# Designing a minibinder against FlbE

Target, protein FlbE from Alphaproteobacteria: MPIKYNFDTSFGDNRQDKVQEELDDLRRQIGEAREAGRREGHAAGRAEALRELEQTLVQTLNKLIASCADLAQERQELERQLEADAANLAHAIARTLSPALMKNHPLAEIEALVADCLDGARREPRLVVRVHESLAEPLGQRLDALKINNHFAGQIILLDDPALGPLDCRVEWPDGGAERDQAALHKQIEAAVGRFMAKDDHQSTTDRKAPQAPSGAQIGQTE

Starting minibinder, 90 residues: SPRYVLFLVMRHLMKFLVYIMLHEVEDEGNPEGIKASYEMLNRLKEVETIEELIEAIEQFLRDLEDAGVSPDNDVIRMTRSVLEVLKEAV

Here is the predicted structure of the unmutated complex.
Amino acid sequence: MPIKYNFDTSFGDNRQDKVQEELDDLRRQIGEAREAGRREGHAAGRAEALRELEQTLVQTLNKLIASCADLAQERQELERQLEADAANLAHAIARTLSPALMKNHPLAEIEALVADCLDGARREPRLVVRVHESLAEPLGQRLDALKINNHFAGQIILLDDPALGPLDCRVEWPDGGAERDQAALHKQIEAAVGRFMAKDDHQSTTDRKAPQAPSGAQIGQTE
Amino acid sequence: SPRYVLFLVMRHLMKFLVYIMLHEVEDEGNPEGIKASYEMLNRLKEVETIEELIEAIEQFLRDLEDAGVSPDNDVIRMTRSVLEVLKEAV
């Protein structure tokens, strides 16, 4: 028996309408999924871009903070160096203007150095002072006054050191120290003068002048 | 700044001069000179400008005069030279 019978046109129309409804529903679902995926991708892209910008800002800020900390450290070191150079120049001026006065009072510069160390190291439990044996007893007699006048509550340990010159001094504490080396000081002043003289020779053949002040020389020694 | 360097140098020089004066007035047994010297050491810790250093030096010189220290004393002469240099910088 052939299975040739005509499909009901009304039957085919109903089946075709149901297929069309399924296609329309699927098209609507695809459209909705595409729009949801586009919104989700755009939001994720914005969030990632904001996160990358925030990370870049944090990295940039951290670099700036590190650079500021490095500059602050360098400034503090320059200030310490300037203080040391100023003290060295003041000593050189005093020796030049009155060698006899400085010779008759060898302790004055050592007391000034110790006083500055006591003021800067006020919280330290102890401070070690090394001087030539000829100055150990005279300085020892002045230590109580130095402590009181500088509000230092710690201990000052005074040692004579045969390796030091008669006017040399070394002061030490756990986190720092200071020293006075009169030969090295004189050599440093001469070296600074030599650098200024060489600089002038390089810059001009007609402008040879008396030496300018040594290192730290923003002082007007142009008399 | 050149003024700040000048201030630092002259303040250190004054510290040296005051300790020398202190030794001399102690050796002479001059209690008013000793007092003047310790007061000046305390002022030197607090001064921060050339103008303040000038005032401190002027007070020190008055206190030493009142204590009977000779104006021909080498420390006083050097102190007056420091004062003159500082006043020219203001």

The site is mostly helical. Target residues L82 to A94 present an alanine-rich, largely nonpolar surface with the acidic E83 near one end. The site continues through L101 and the loop residue H105 to a stretch, L107 to D116, that mixes alanines with acids, and it extends to R142, L146, N149 and N150. The binder lays helix 1 across this surface, with smaller contributions from helices 2 and 4.

All structures and outcomes described here are computed predictions, and none comes from an experiment. Each step compares one binder mutation with the baseline, the best design up to that point.

## Step 1: F16I

F16I is predicted to be helpful and enters the baseline. On helix 1, the phenylalanine lies against target H91 and E109. Isoleucine keeps both and adds A90 and M102, while binder H12 trades its hydrogen bond to target E83 for one to D116. The smaller, branched side chain may let this part of the helix sit more snugly.

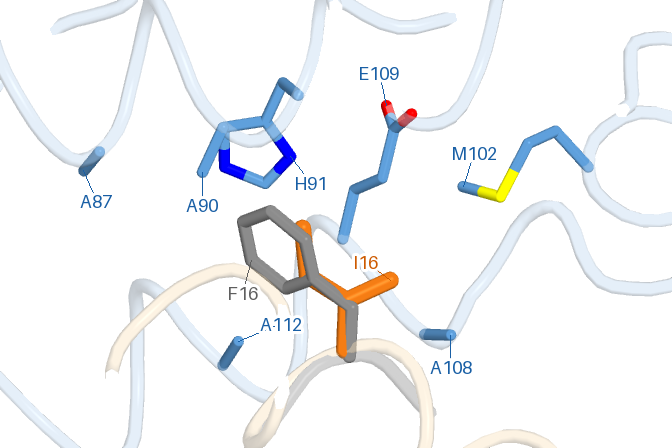
F16I, with the old side chain in gray, the new one in orange and target residues, including A90, H91, M102 and E109, in blue. Only one of the repeated predictions is pictured each time, with dashes for its possible hydrogen bonds; the discussion ignores those that don't recur across predictions.

## Step 2: H12V

With H12V the modelled interface deteriorates, so histidine stays. H12 lies among target A87, A90 and A112 and hydrogen-bonds to H91 and D116. Valine retains only A87 and A90. It has no polar side-chain atoms, and the lost link between H91 and D116 is the likely cost.

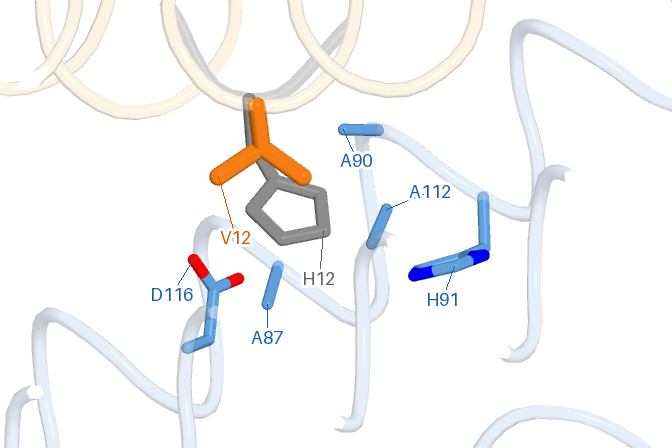
H12V beside target A87, A90, H91, A112 and D116.

## Step 3: L41Y

The predicted effect of L41Y is strongly negative, and it is dropped. The leucine, on helix 2, only grazes target N149. Tyrosine reaches target A115, and binder H12 loses contact with target A90 and A112. The bulky ring may disturb the seating of helix 1, though the contacts do not clearly explain so large a penalty.

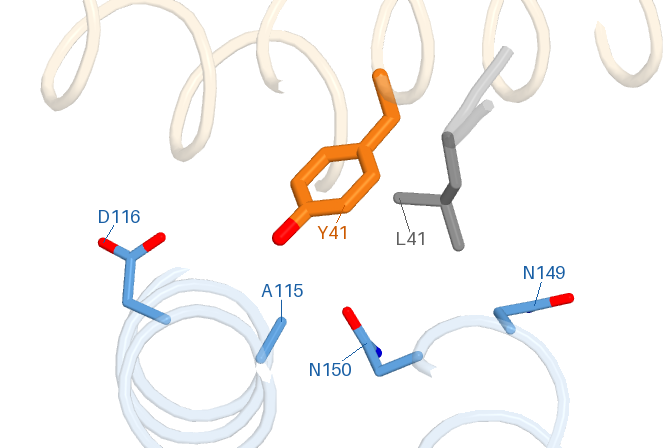
L41Y with target A115, D116, N149 and N150.

## Step 4: Y19F

Y19F is predicted to be harmless but brings no gain, so the baseline keeps tyrosine. Either ring at this helix 1 position covers target A108, E111, A112, A115 and L146. The hydroxyl therefore appears to contribute little.

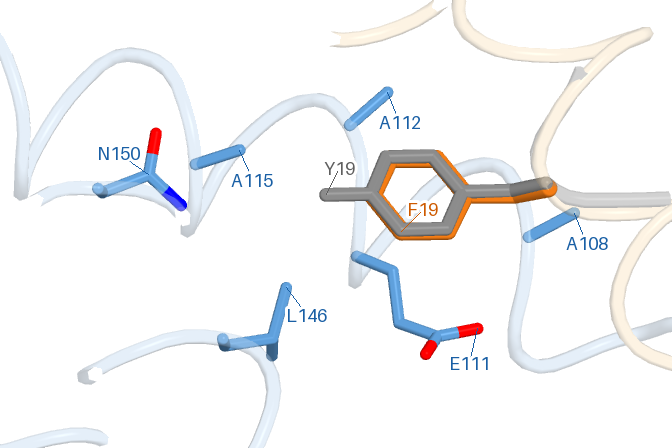
Y19F among target A108, E111, A112, A115 and L146.

## Step 5: I20A

I20A is predicted to boost binding and is carried forward. Isoleucine touches target L101, M102, H105 and A108, whereas alanine meets only H105. Its neighbours on helix 1 gain, however: I16 reaches target A108, and H23 reaches target L107. Relief of crowding could explain this, as could alanine's strong preference for helices.

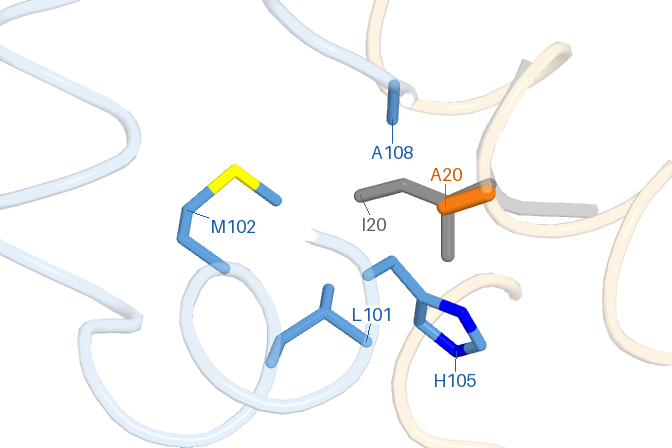
I20A facing target L101, M102, H105 and A108.

## Step 6: V9L

V9L is predicted to be very damaging, and valine remains. From helix 1, V9 nestles against target A86, L89 and A90. Leucine exchanges A86 for I93, and farther along, binder H23 loses its hydrogen bond to target R142. A longer side chain probably fits poorly where the helices approach closely.

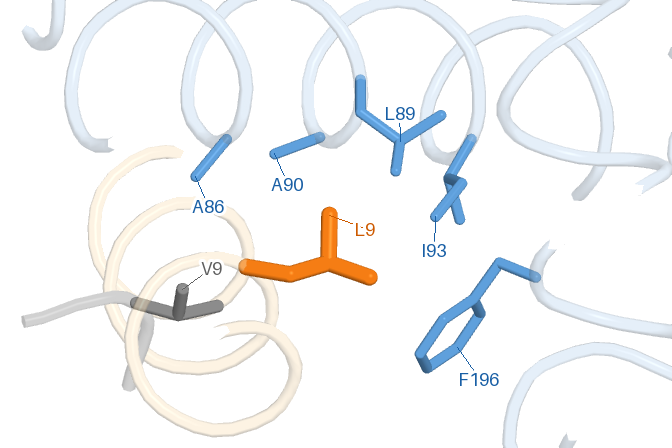
V9L near target A86, L89, A90, I93 and F196.

## Step 7: L41G

L41G makes no appreciable predicted difference and is not adopted. Glycine gives up leucine's marginal contact with target N149 and forms no lasting replacement. Taken with L41Y, this suggests that the interface needs little from position 41 but can be upset by a large ring there.

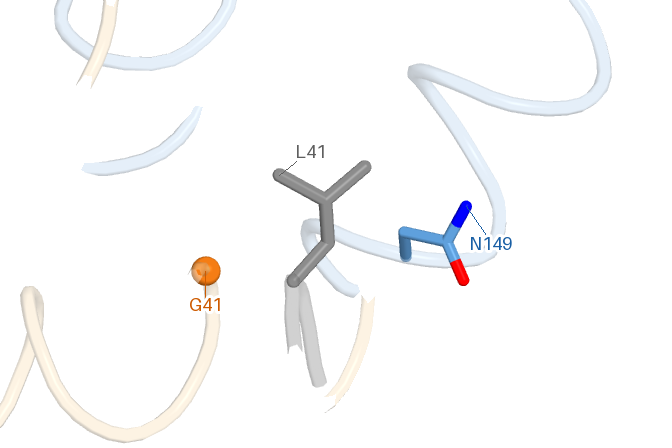
L41G next to target N149.

## Step 8: K45H

K45H is predicted to be tolerated, leaving the baseline unchanged. The helix 2 lysine donates a hydrogen bond to the backbone of target N149, while histidine rests against target D119. Either the new contact compensates for the old one or neither matters much.

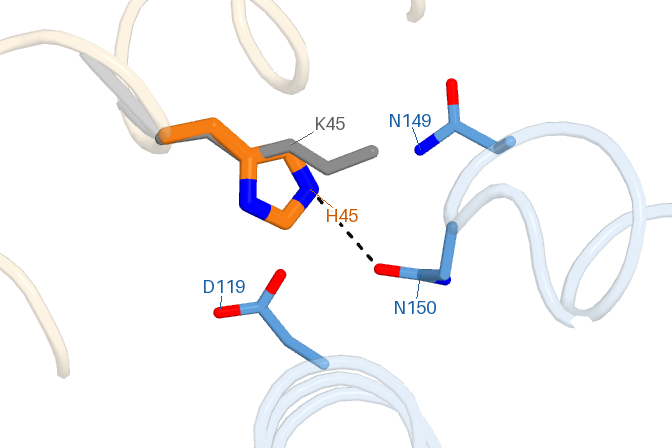
K45H with target D119, N149 and N150.

## Step 9: Y19S

The modelled interface deteriorates sharply with Y19S, which is set aside. Tyrosine spans target A108, E111, A112 and L146, but serine reaches only A108. Serine offers a hydroxyl without a ring, the reverse of the tolerated phenylalanine, so the ring's broad nonpolar surface seems to be what counts.

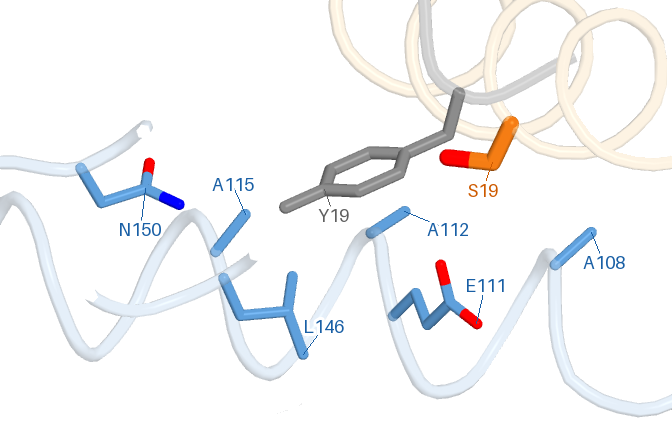
Y19S opposite target A108, E111, A112 and L146.

## Step 10: P31E

The predicted effect of P31E is neutral, and proline stays. Neither residue at this helix 2 position makes a persistent contact with the target, which is consistent with the added charge having little influence.

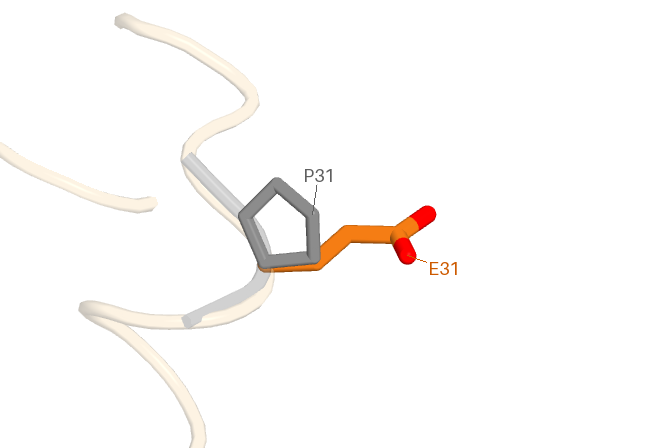
P31E on the binder, with no target residue near enough to be drawn.

## Step 11: L8E

L8E is predicted to diminish binding greatly and is rejected. On helix 1, leucine leans on target L82 and E83. Glutamate gives up that packing and places a negative charge close to E83, and the hydrogen bond from binder H23 to target R142 also disappears. Charge repulsion and lost nonpolar contact probably both contribute.

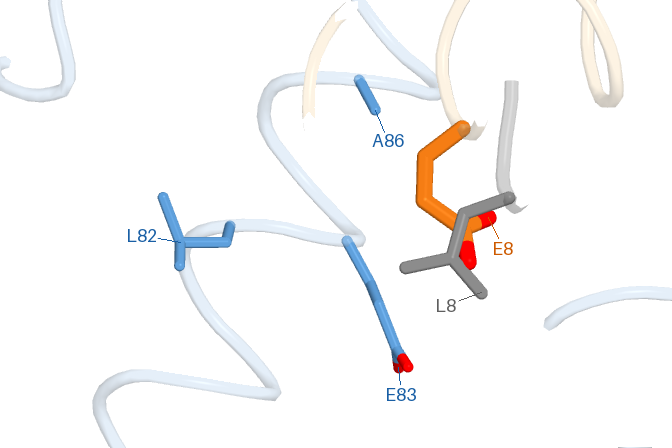
L8E beside target L82, E83 and A86.

## Step 12: Y4H

Y4H leaves predicted binding about level, so the baseline stands. Near the start of helix 1, tyrosine hydrogen-bonds to target E79 and lies against L82. Histidine merely brushes L82, suggesting that these peripheral interactions are dispensable.

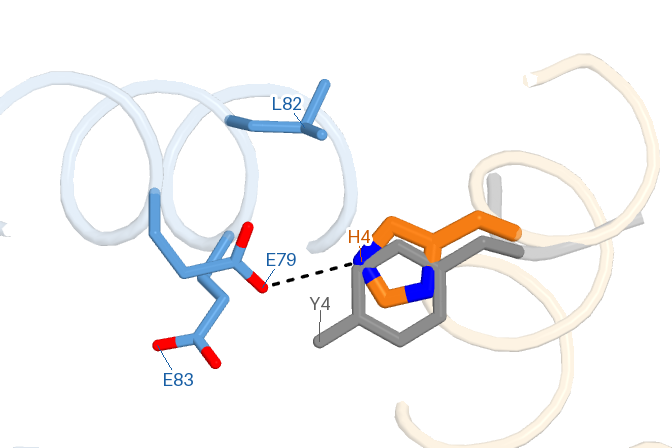
Y4H with target E79, L82 and E83.

## Step 13: V9F

V9F has a strongly negative predicted effect and is discarded. Like leucine, phenylalanine keeps target L89 and A90 but leaves A86 for I93. A new contact between binder V5 and target L82 does not make up for the change. Both larger hydrophobic residues fare badly, which points to a size limit at position 9.

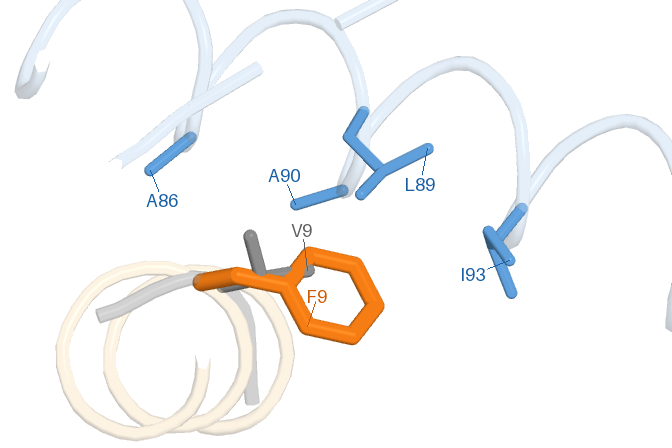
V9F against target A86, L89, A90 and I93.

## Step 14: Y19L

Y19L is predicted to be harmful, and tyrosine is retained. Leucine holds target A108, E111 and A112 but misses L146, and binder I16 loses target A108. The penalty is milder than with serine, as expected if an aliphatic side chain replaces only part of the ring's surface.

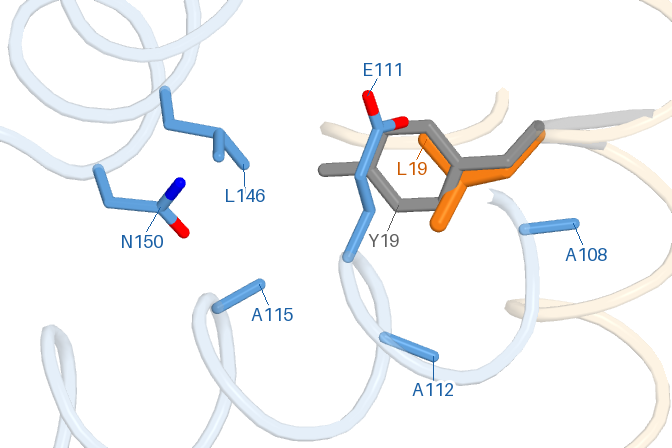
Y19L near target A108, E111, A112 and L146.

## Step 15: D74E

The modelled interface improves with D74E, which joins the baseline. From helix 4, aspartate scarcely reaches target L101. Glutamate settles against both L101 and S98 and hydrogen-bonds to S98. Binder A20 also gains target L101, and binder H23 gains target H105. Since the charge is unchanged, the benefit plausibly comes from the reach of the extra methylene group.

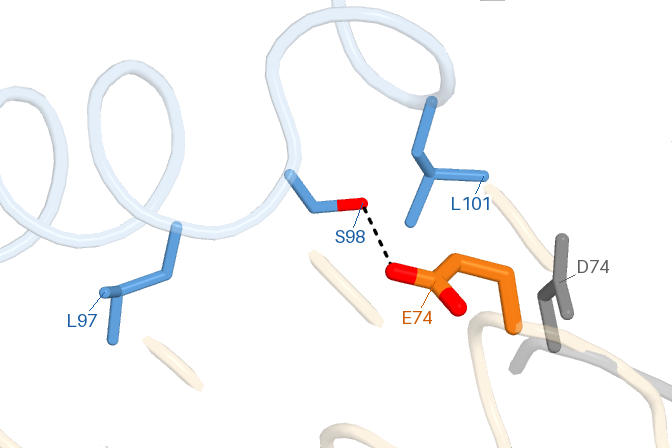
D74E facing target L97, S98 and L101.

## Step 16: L8Y

L8Y is predicted to be tolerated without advantage, so leucine stays. Tyrosine preserves the contacts with target L82 and E83. Set against L8E, this suggests that position 8 accepts different shapes, provided they supply nonpolar surface without a negative charge.

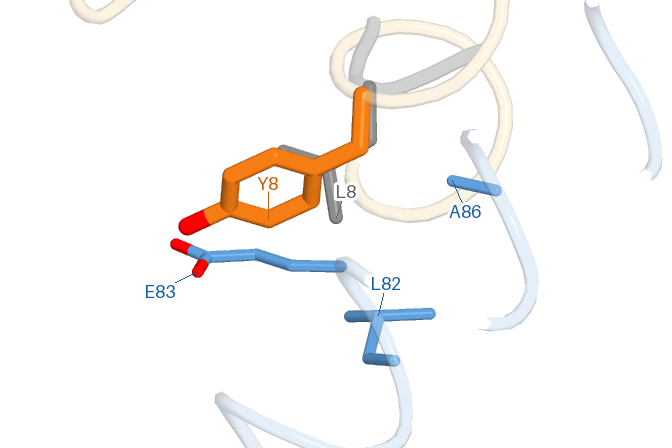
L8Y alongside target L82, E83 and A86.

## Step 17: A20P

A20P has essentially no predicted effect and is not carried forward. Proline keeps target L101 and H105 and adds A108. Binder H12 shifts toward target E83 and A86 and away from A90 and A112, while binder L8 loses target E83. These changes may offset one another. Proline usually strains a helix, and the contacts do not explain why it is tolerated here.

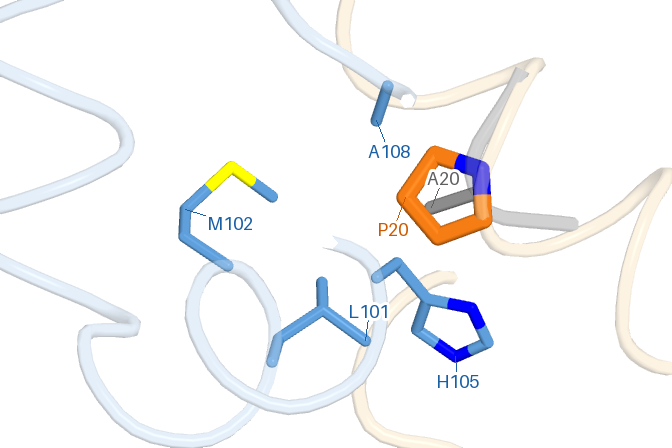
A20P with target L101, M102, H105 and A108.

## The final design

The best design combines F16I, I20A and D74E. It ranks far above the start, and its interface is predicted with confidence.

Final sequence: SPRYVLFLVMRHLMKILVYAMLHEVEDEGNPEGIKASYEMLNRLKEVETIEELIEAIEQFLRDLEDAGVSPDNEVIRMTRSVLEVLKEAV

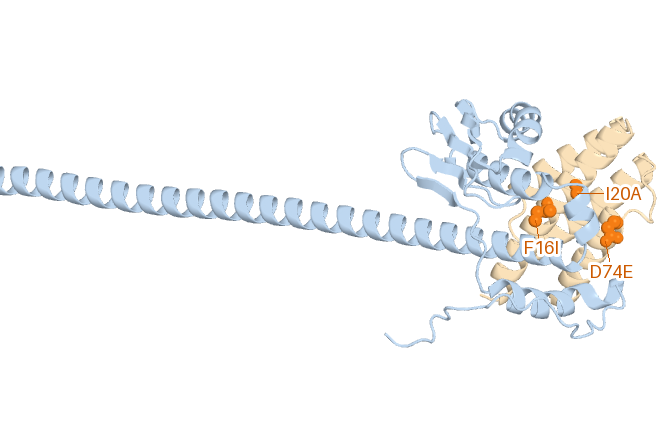
The whole final complex, with FlbE in pale blue, the binder in pale orange and the side chains from F16I, I20A and D74E as orange spheres.

## What FlbE wants from a binder

The predictions favor an interface carried by helix 1, with side chains sized to the target's alanine-rich surface. Binder position 8 suits leucine or tyrosine beside target L82, and position 9 a compact valine against target A86, L89 and A90. Position 12 does better with a histidine that links target H91 and D116 than with valine. Isoleucine is preferred to phenylalanine at 16, position 19 wants an aromatic ring that reaches target L146, and position 20 favors a small residue. On helix 4, glutamate at 74 has the length to engage target S98 and L101.

The modelled salt bridges from binder K15 to target D116 and from binder E26 to target R142 are present in both the starting and final designs, but no step tests them. Binder positions 4, 31 and 45 each tolerate the one substitution tried.

The predictions argue against a larger side chain at binder position 9, an acid at 8, a large ring at 41, and removing either the hydrogen bonds at 12 or the ring at 19.